# Minibinder variants against a Rap1a immunity protein domain

The target is a Rap1a immunity protein domain-containing protein from Hyphomicrobiales.

Target sequence: MEWRGKLAGFLVVAAMVPTGLAWAQVPRIATGAELVSACSMAVGPGGSTDDRIARASCHQFLAGLVAGVYGSVEKGTPMVVRRLGPGMDEEVCFRLPEKLAYATFAEQVISFAPEHPELYDRSAFEMGARTLAEHYPCPD

Starting binder sequence: MESFKEVKKKFEENYEKLEKEFSKPKPSEEAQIELVKFYGIFYGFYEFYKTYPDSADPEDIKYIEKMLKKMEEWFEKYRKN

Co-folded model of the target and the binder:
């Protein structure tokens, strides 16, 4: 009997979702789940317009994220990214190589994400940042 | 890797061409890809700056919000045609 009381609250939230732009025309990447989805689509054969859009969407989001993080600092500098996790009190550190291909970063997101299901509902920024910290950790 | 200043310059150099393409009933495939590229990289910067607003010029945040909205309007106009 207790089960039914909790479900009523969640049904109201679900009813408000479906009014946005068509996903295939404007791929919005706000959550970790959406980042994984876009980057997974980007590994397709690459011939169709939809495949090219998915690849561009994934790669350019990742490029903007990296460029934002490294704003005025030089490449190879250790970067601490704060305000992560459900309490906004976690941080990670990464140090990117001089060159990072965004196809490589996209593959790293895809391989990292299944190990971290809790990140799918958090920001795409956090999914990306934690992926970098796993693959390019700061030196001790 | 490109700074936001460099991305902004490239976007502005292409703005009129993109606006013209997205006024057509069907923009070229290359224009569609180019717009998605600008949208994606602007959104990546926006997500970072939204999380760390002290790391950004407030005018750049406003510019990004304005241009993301403009690009969404171009996408919507294309969908209608």
């Amino acid at each position: 009997m207790e089960w039914r009381g909790k479900l009523a609250g969640f049904l109201v939230v679900a009813a408000m979702v479906p009014t946005g732009l068509a996903w295939a025309q404007v791929p919005r990447i706000a959550t970790g789940a959406e980042l994984v989805s876009a980057c997974s689509m980007a590994v397709g054969p690459g011939g169709s317009t939809d495949d090219r859009i998915a690849r561009a969407s994934c790669h350019q989001f990742l490029a903007g994220l990296v460029a934002g993080v490294y704003g005025s600092v030089e490449k190879g500098t250790p970067m601490v990214v704060r305000r992560l996790g459900p309490g906004m009190d976690e941080e990670v550190c990464f140090r990117l190589p001089e060159k990072l291909a965004y196809a490589t970063f996209a593959e790293q997101v895809i391989s990292f994400a299944p190990e971290h299901p809790e990140l799918y509902d958090r920001s795409a920024f956090e999914m990306g940042a934690r992926t970098l910290a796993e693959h390019y950790p700061c030196p001790d | 890797m490109e700074s936001f200043k460099e991305v902004k310059k490239k976007f502005e150099e292409n703005y009129e061409k993109l606006e013209k393409e997205f006024s057509k009933p069907k923009p070229s495939e290359e224009a569609q890809i180019e717009l998605v590229k600008f949208y994606g990289i602007f959104y990546g910067f926006y997500e970072f700056y939204k999380t760390y607003p002290d790391s950004a010029d407030p005018e750049d945040i406003k510019y990004i919000e304005k241009m993301l909205k403009k690009m969404e309007e171009w996408f919507e106009k294309y969908r209608k045609n």

Every structure and every effect on binding described here is computed rather than measured.

## Design 1

Would you agree that the Ile33→Asp/Gly40→Met variant binds better than its parent, the starting design?

No, it is predicted to bind worse, so the parent stays. In the binder's second helix, Ile33 rests against target Arg52 and Ile53, while Gly40 grazes target Gln60 and Phe61. The variant cannot be placed reliably on the target. Losing a hydrophobic contact or crowding the glycine site could each be responsible.

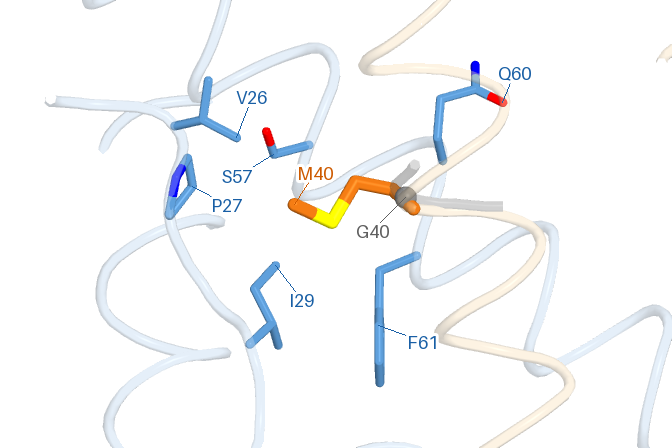
Gly40→Met near target Pro27, Ile29, Ser57, Gln60 and Phe61, with the old side chain gray, the new one orange and target residues blue. Throughout, dashed lines are the polar contacts of just the one model drawn; only those that persist from model to model count as bonds in the text.

## Design 2

If I order the Thr51→Glu/Glu72→Tyr variant, should I expect better or worse binding?

Neither; predicted binding is about the same, and the parent is retained. Binder Glu51 still touches target Phe125 but lacks threonine's backbone hydrogen bond to target Arg83. In the binder's third helix, Tyr72 reaches target Val26, where glutamate had no steady partner. The loss and gain may offset each other.

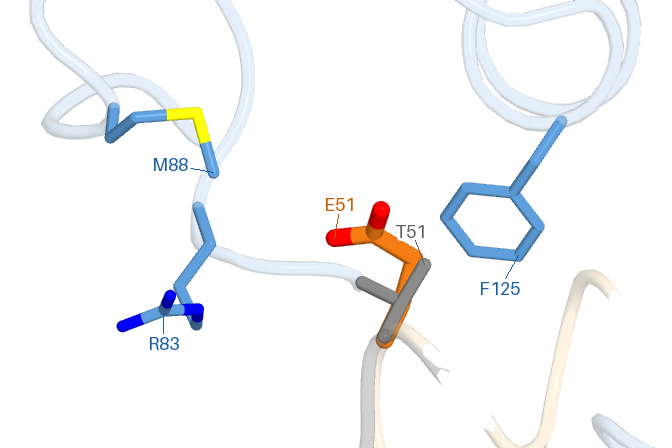
Thr51→Glu beside target Arg83, Met88 and Phe125.

## Design 3

Is Gly40→Asn a neutral mutation as far as binding goes?

Yes, it is predicted to be neutral, and it is not kept. Where glycine made only glancing contact, Asn40 hydrogen-bonds to the backbone of target Pro27 and Ile29 and meets Ser57 and Gln60. Other contacts come and go, with binder Glu30 losing its salt bridge to target Arg52, so accommodating asparagine may cost what its bonds provide.

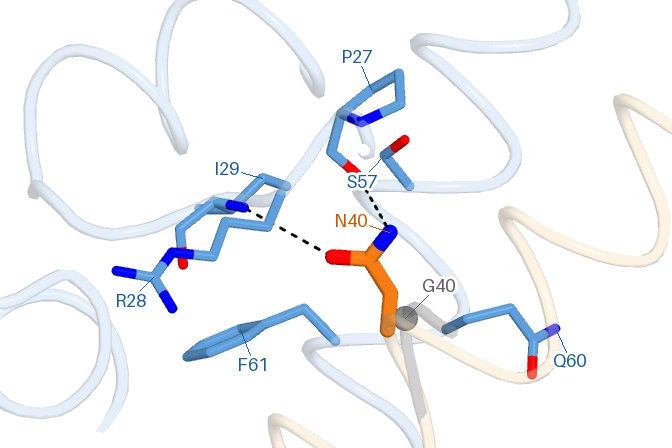
Gly40→Asn among target Pro27, Ile29, Ser57 and Gln60.

## Design 4

Does Leu18→Phe make the binder–target association less stable?

No, modelled stability is about the same, and the parent stands. Position 18 lies in the binder's first helix, where neither leucine nor phenylalanine makes lasting contact with the target. The larger side chain presumably has nothing to add to the interface.

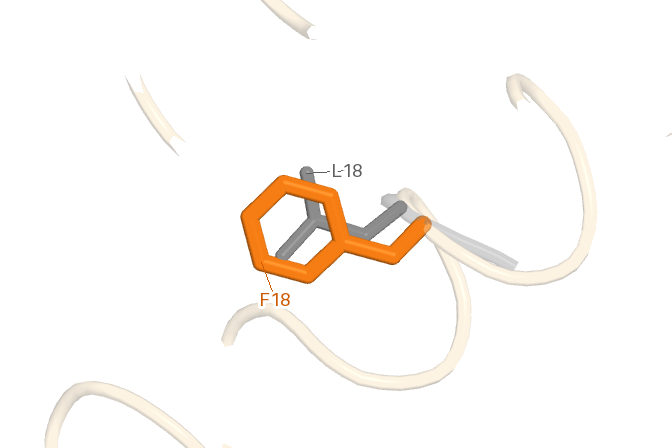
Leu18→Phe, with the old binder laid onto the new pose and no target residue close enough to draw.

## Design 5

How would you characterise the impact of Gly44→Ser on the bound state?

The bound state is predicted to be destabilised, so glycine stays. Gly44, in the binder's second helix, lightly brushes target Phe61, Gly64 and Leu65. The serine variant has no dependable bound arrangement. Glycine lets helices approach closely, and even serine may be too large for this gap.

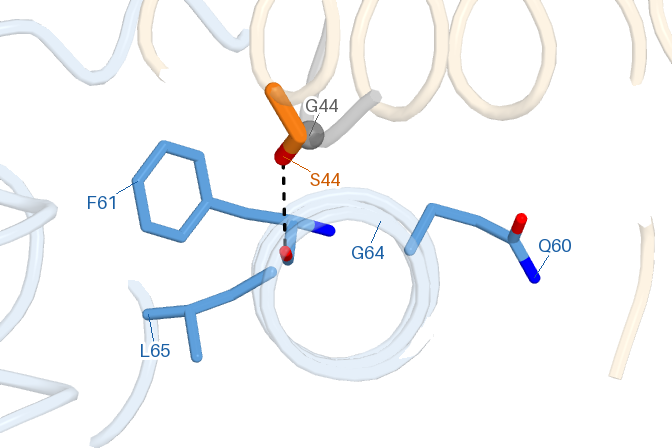
Gly44→Ser facing target Gln60, Phe61, Gly64 and Leu65.

## Design 6

Is it fair to call Glu29→Asp/Ile33→Ala/Arg79→Lys a better binder than the parent?

No, its computed binding is worse, and it is set aside. In the parent, Glu29 hydrogen-bonds to target Thr49 and forms a salt bridge with target Arg52. Binder Ile33 covers target Arg52 and Ile53, and binder Arg79 skims target Leu21. The variant's placement is uncertain. Shorter side chains at 29 and 33 may fail to reach their partners, but no mutation is isolated.

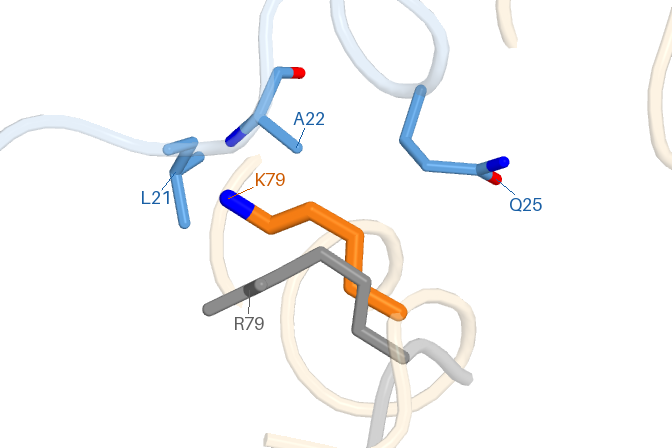
Arg79→Lys near target Leu21, Ala22 and Gln25, with the variant laid onto the earlier design's pose.

## Design 7

I am considering ordering Val36→Ala/Asp54→Glu/Phe75→Ile. Does it bind better or worse than the parent?

Far better, by prediction, and it becomes the parent. Binder Val36 lay against target Ile53, Ala56 and Ser57, whereas Ala36 meets target Val26 and Ile53. In a binder loop, Glu54 forms a salt bridge with target Arg83 that the shorter aspartate lacked. Binder Ile75 keeps phenylalanine's contact with target Val26, while binder Ile33 loses target Ile53. The charge pair and reduced bulk may both help, though their shares cannot be separated.

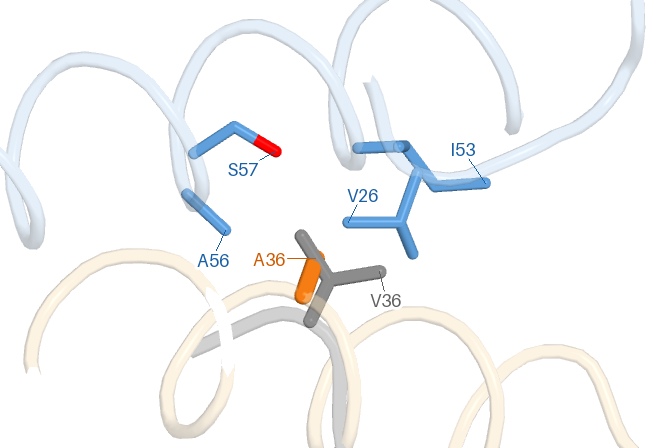
Val36→Ala among target Val26, Ile53, Ala56 and Ser57.

## Design 8

Is Phe45→Gly/Tyr52→Trp neutral for binding?

No, it is predicted to be highly detrimental and is dropped. The ring of binder Phe45 lies across Gly64, Ala67 and Gly68 of a target helix; glycine only grazes that helix. Binder Trp52 reaches target Met79 but gives up tyrosine's contacts with target Arg83 and Phe125 and its hydrogen bond to the Arg82 backbone. Either mutation could account for the drop.

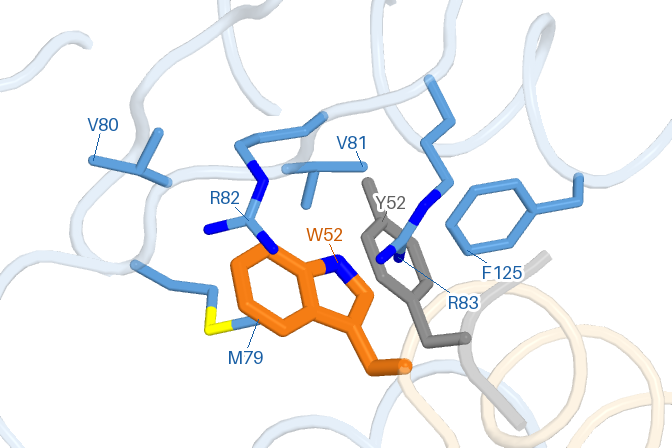
Tyr52→Trp beside target Met79, Val81, Arg82, Arg83 and Phe125.

## Design 9

Does Tyr39→Phe/Phe45→Ile/Tyr78→Phe make the association less stable?

Yes, the modelled association is less stable, so the parent remains. Binder Phe39 still touches target Val26, and binder Phe78 gains target Trp23. However, Ile45 misses target Gly68, and binder Ala36 loses target Ile53. Poorer coverage of the target helix is a plausible cause, though the mutations come together.

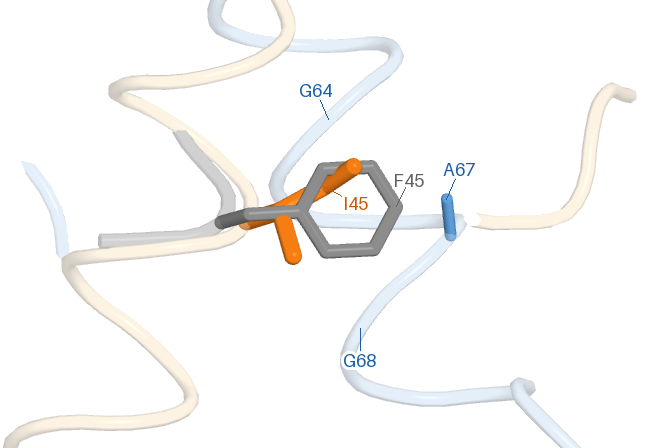
Phe45→Ile over target Gly64, Ala67 and Gly68.

## Design 10

What does Phe45→His do to the bound state?

The computed bound state is destabilised, and phenylalanine stays. Histidine keeps contact with target Gly64 and Ala67 but not Gly68. These small residues form a flat, nonpolar patch, which probably suits a broad hydrophobic ring better than a smaller, polar one.

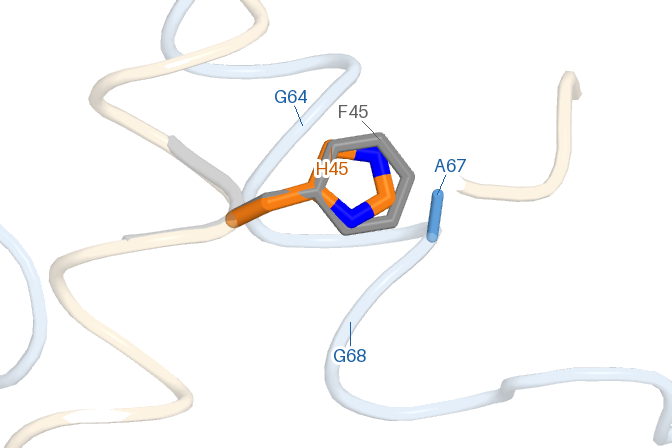
Phe45→His over target Gly64, Ala67 and Gly68.

## Design 11

Would you agree that Arg79→Phe makes a better binder than the parent?

No, the two are predicted to bind about equally, so arginine stays. Near the binder's C-terminus, Arg79 leans on target Trp23 and hydrogen-bonds to Gln25. Phenylalanine instead lies against target Gln25 and Val26, apparently an even trade along this loop.

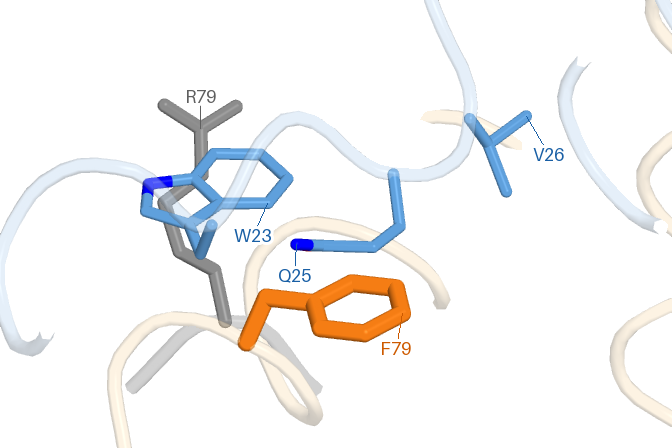
Arg79→Phe beside target Trp23, Gln25 and Val26.

## Design 12

Before I order Gly40→Gln, does it bind better or worse than the parent?

Worse; predicted binding drops sharply, and the mutation is discarded. Glutamine hydrogen-bonds to the backbone of target Pro27 and presses against Ile29, Ser57 and Gln60, where glycine made little contact. Meanwhile, binder Tyr43 stops packing against target Arg28. Since asparagine was tolerated in an earlier parent, the longer glutamine may exceed the available room.

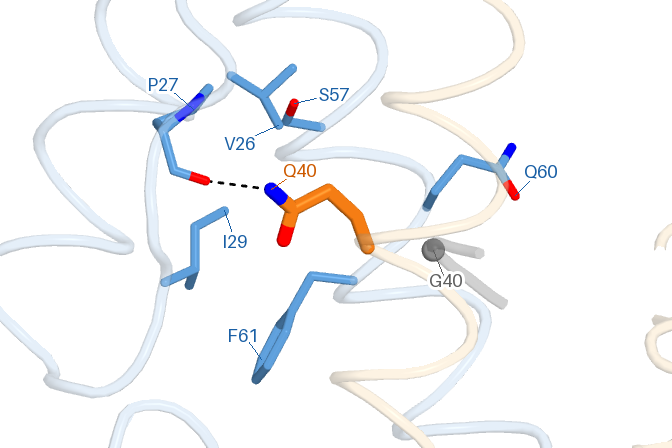
Gly40→Gln among target Pro27, Ile29, Ser57 and Gln60.

## Design 13

Is Tyr39→Phe/Gly40→Asn/Glu47→Asp a neutral combination?

No, it is strongly detrimental to predicted binding and is not adopted. Binder Phe39 adds contact with target Arg28, and Asn40 hydrogen-bonds to target Ser57 and the Pro27 backbone. Binder Asp47 leaves glutamate's partner, target Phe61, and bonds to the backbone of target Phe125. That shift may be costly, but the other mutations could also matter in this parent. The new contacts alone do not explain so large a fall.

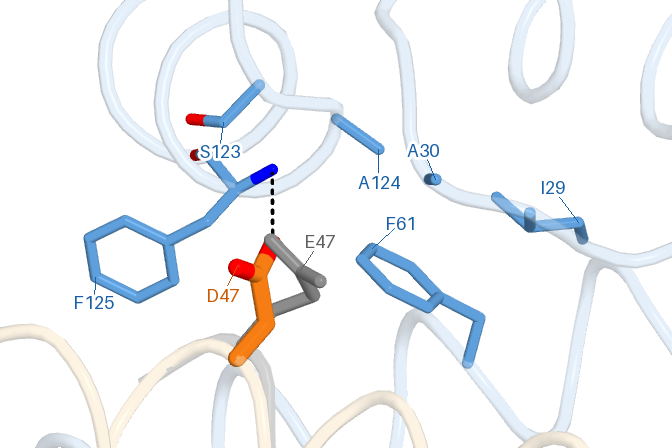
Glu47→Asp near target Ile29, Ala30, Phe61 and Phe125.

## Design 14

Does Phe45→Leu/Arg79→Gln loosen the association?

Yes, it is predicted to be far less stable, and the parent is unchanged. Like isoleucine and histidine, Leu45 touches target Gly64 and Ala67 but misses Gly68. Binder Gln79 only brushes target Trp23 and Gln25, losing arginine's hydrogen bond. The earlier single mutations make position 45 the likelier cause, without settling it.

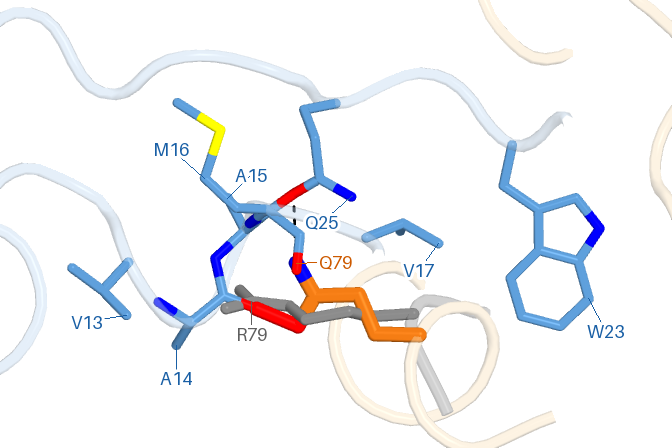
Arg79→Gln near target Trp23, Gln25 and the stretch from Val13 to Val17.

## Design 15

How does Phe48→Val affect the bound state?

The bound state is predicted to be stabilised, and this design becomes the parent. Late in the binder's second helix, valine retains the ring's contacts with target Gly68, Val69 and Phe125 and adds Leu65. The compact side chain may fit this hydrophobic site more snugly. Nearby, binder Thr51 and Tyr52 gain target Met88, and Tyr52 bonds to the backbone of target Arg83, although it loses target Val81.

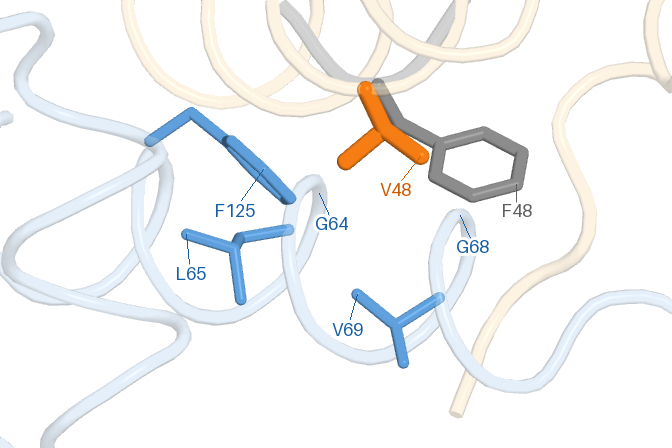
Phe48→Val among target Leu65, Gly68, Val69 and Phe125.

## Design 16

Would you accept that Ile41→Ser binds better than the parent?

No, it is expected to bind worse, so isoleucine stays. Midway along the binder's second helix, Ile41 sits against target Gln60 and Ala63, whereas serine scarcely reaches that target helix. Binder Thr51 and Tyr52 also lose target Met88. A small polar side chain probably leaves the site underfilled.

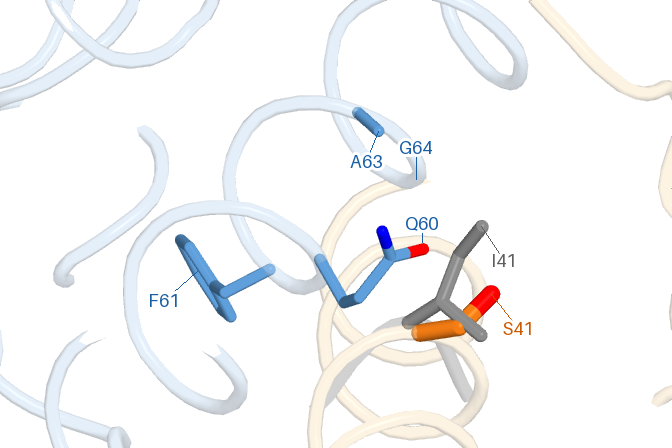
Ile41→Ser facing target Gln60, Phe61, Ala63 and Gly64.

## Design 17

If I order Ile41→Gln, should I expect stronger or weaker binding than the parent's?

Much weaker, according to the prediction, and it is not carried forward. Glutamine hydrogen-bonds to target Gln60 but loses Ala63, and binder Tyr43 loses its hydrogen bond to target Arg28. Together with the serine result, this suggests that position 41 needs hydrophobic packing, which a polar bond does not replace.

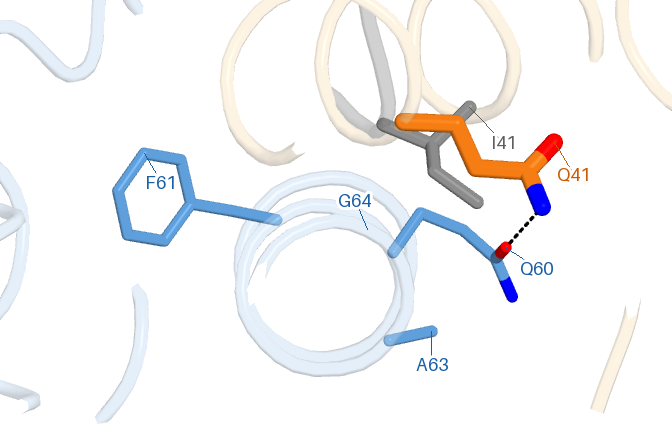
Ile41→Gln facing target Gln60, Phe61, Ala63 and Gly64.

## Design 18

Is Lys37→Arg/Tyr43→Arg neutral as far as binding goes?

No, it is predicted to be beneficial, and it becomes the parent. Binder Arg37 touches target Gln60 as lysine did. Binder Arg43 keeps target Ala30 and Phe61, exchanging tyrosine's hydrogen bond to target Arg28 for one to the Ile29 backbone. Binder Tyr39 gains target Arg28, and binder Ile41 gains target Gly64. These gains may outweigh placing Arg43 near the like charge of target Arg28 and losing contacts at binder positions 51 and 52. Neither mutation can be credited alone.

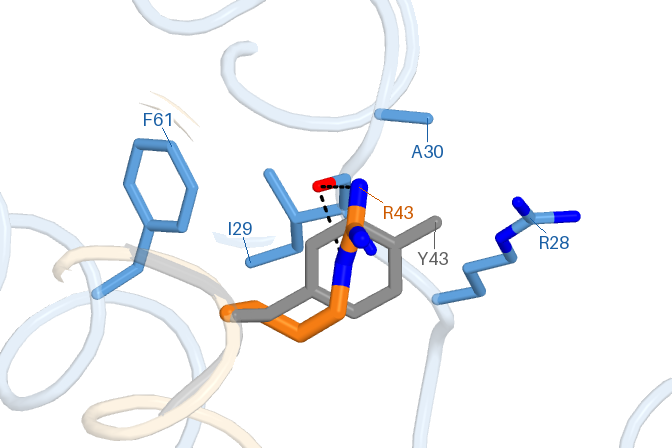
Tyr43→Arg beside target Arg28, Ile29, Ala30 and Phe61.

## Design 19

Does Ile41→Ser/Val48→Phe/Ile75→Tyr make the association less stable?

Yes, computed stability falls, and the parent holds. Binder Ser41 gives up isoleucine's close fit with target Gln60, Ala63 and Gly64, Phe48 loses target Leu65, and Tyr75 retains target Val26. Binder Arg43 also loses its bond to the target backbone. Ser41 and Phe48 each fared worse in single comparisons, so both probably contribute.

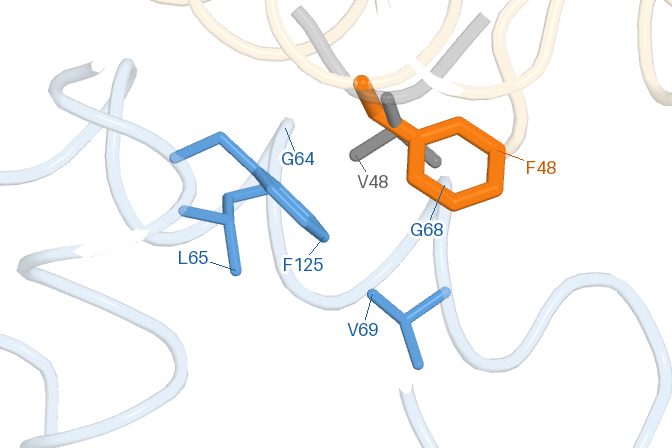
Val48→Phe among target Leu65, Gly68, Val69 and Phe125.

## Which design ranks highest?

Design 18 does, with far better predicted binding than the start. It carries Val36→Ala/Lys37→Arg/Tyr43→Arg/Phe48→Val/Asp54→Glu/Phe75→Ile, and its interface is modelled with confidence.

Final binder sequence: MESFKEVKKKFEENYEKLEKEFSKPKPSEEAQIELARFYGIFRGFYEVYKTYPESADPEDIKYIEKMLKKMEEWIEKYRKN

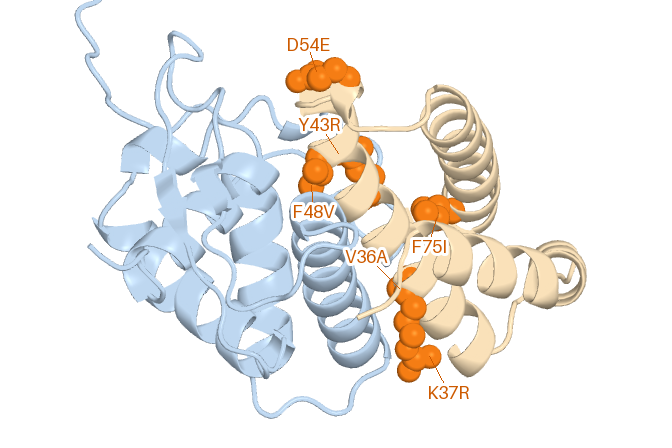
The whole final complex, with the target pale blue, the binder pale orange and side chains that differ from the start as orange spheres.

## What does this target want from a binder?

The predictions favor a binder helix lying close along the target helix from Gln60 to Tyr70. At the centre, they favor hydrophobic Ile41, the broad ring of Phe45 and compact Val48 on the binder, with glycine at 40 and 44, where room appears limited.

Around this core, the favored design uses polar anchors. Binder Glu29 pairs with target Arg52 and binder Glu54 with target Arg83, while binder Arg43 and Tyr52 hydrogen-bond to the backbone of target loops. Binder Ala36, Tyr39 and Ile75 supply nonpolar surface around target Val26. Support for these outer positions comes from contacts and combined mutations, so their individual value is less certain.

The predictions argue against polar side chains at binder position 41, smaller substitutes for Phe45, a return to phenylalanine at 48, long side chains at 40 and even serine at 44. In the core, they favor a close hydrophobic fit over extra hydrogen bonds.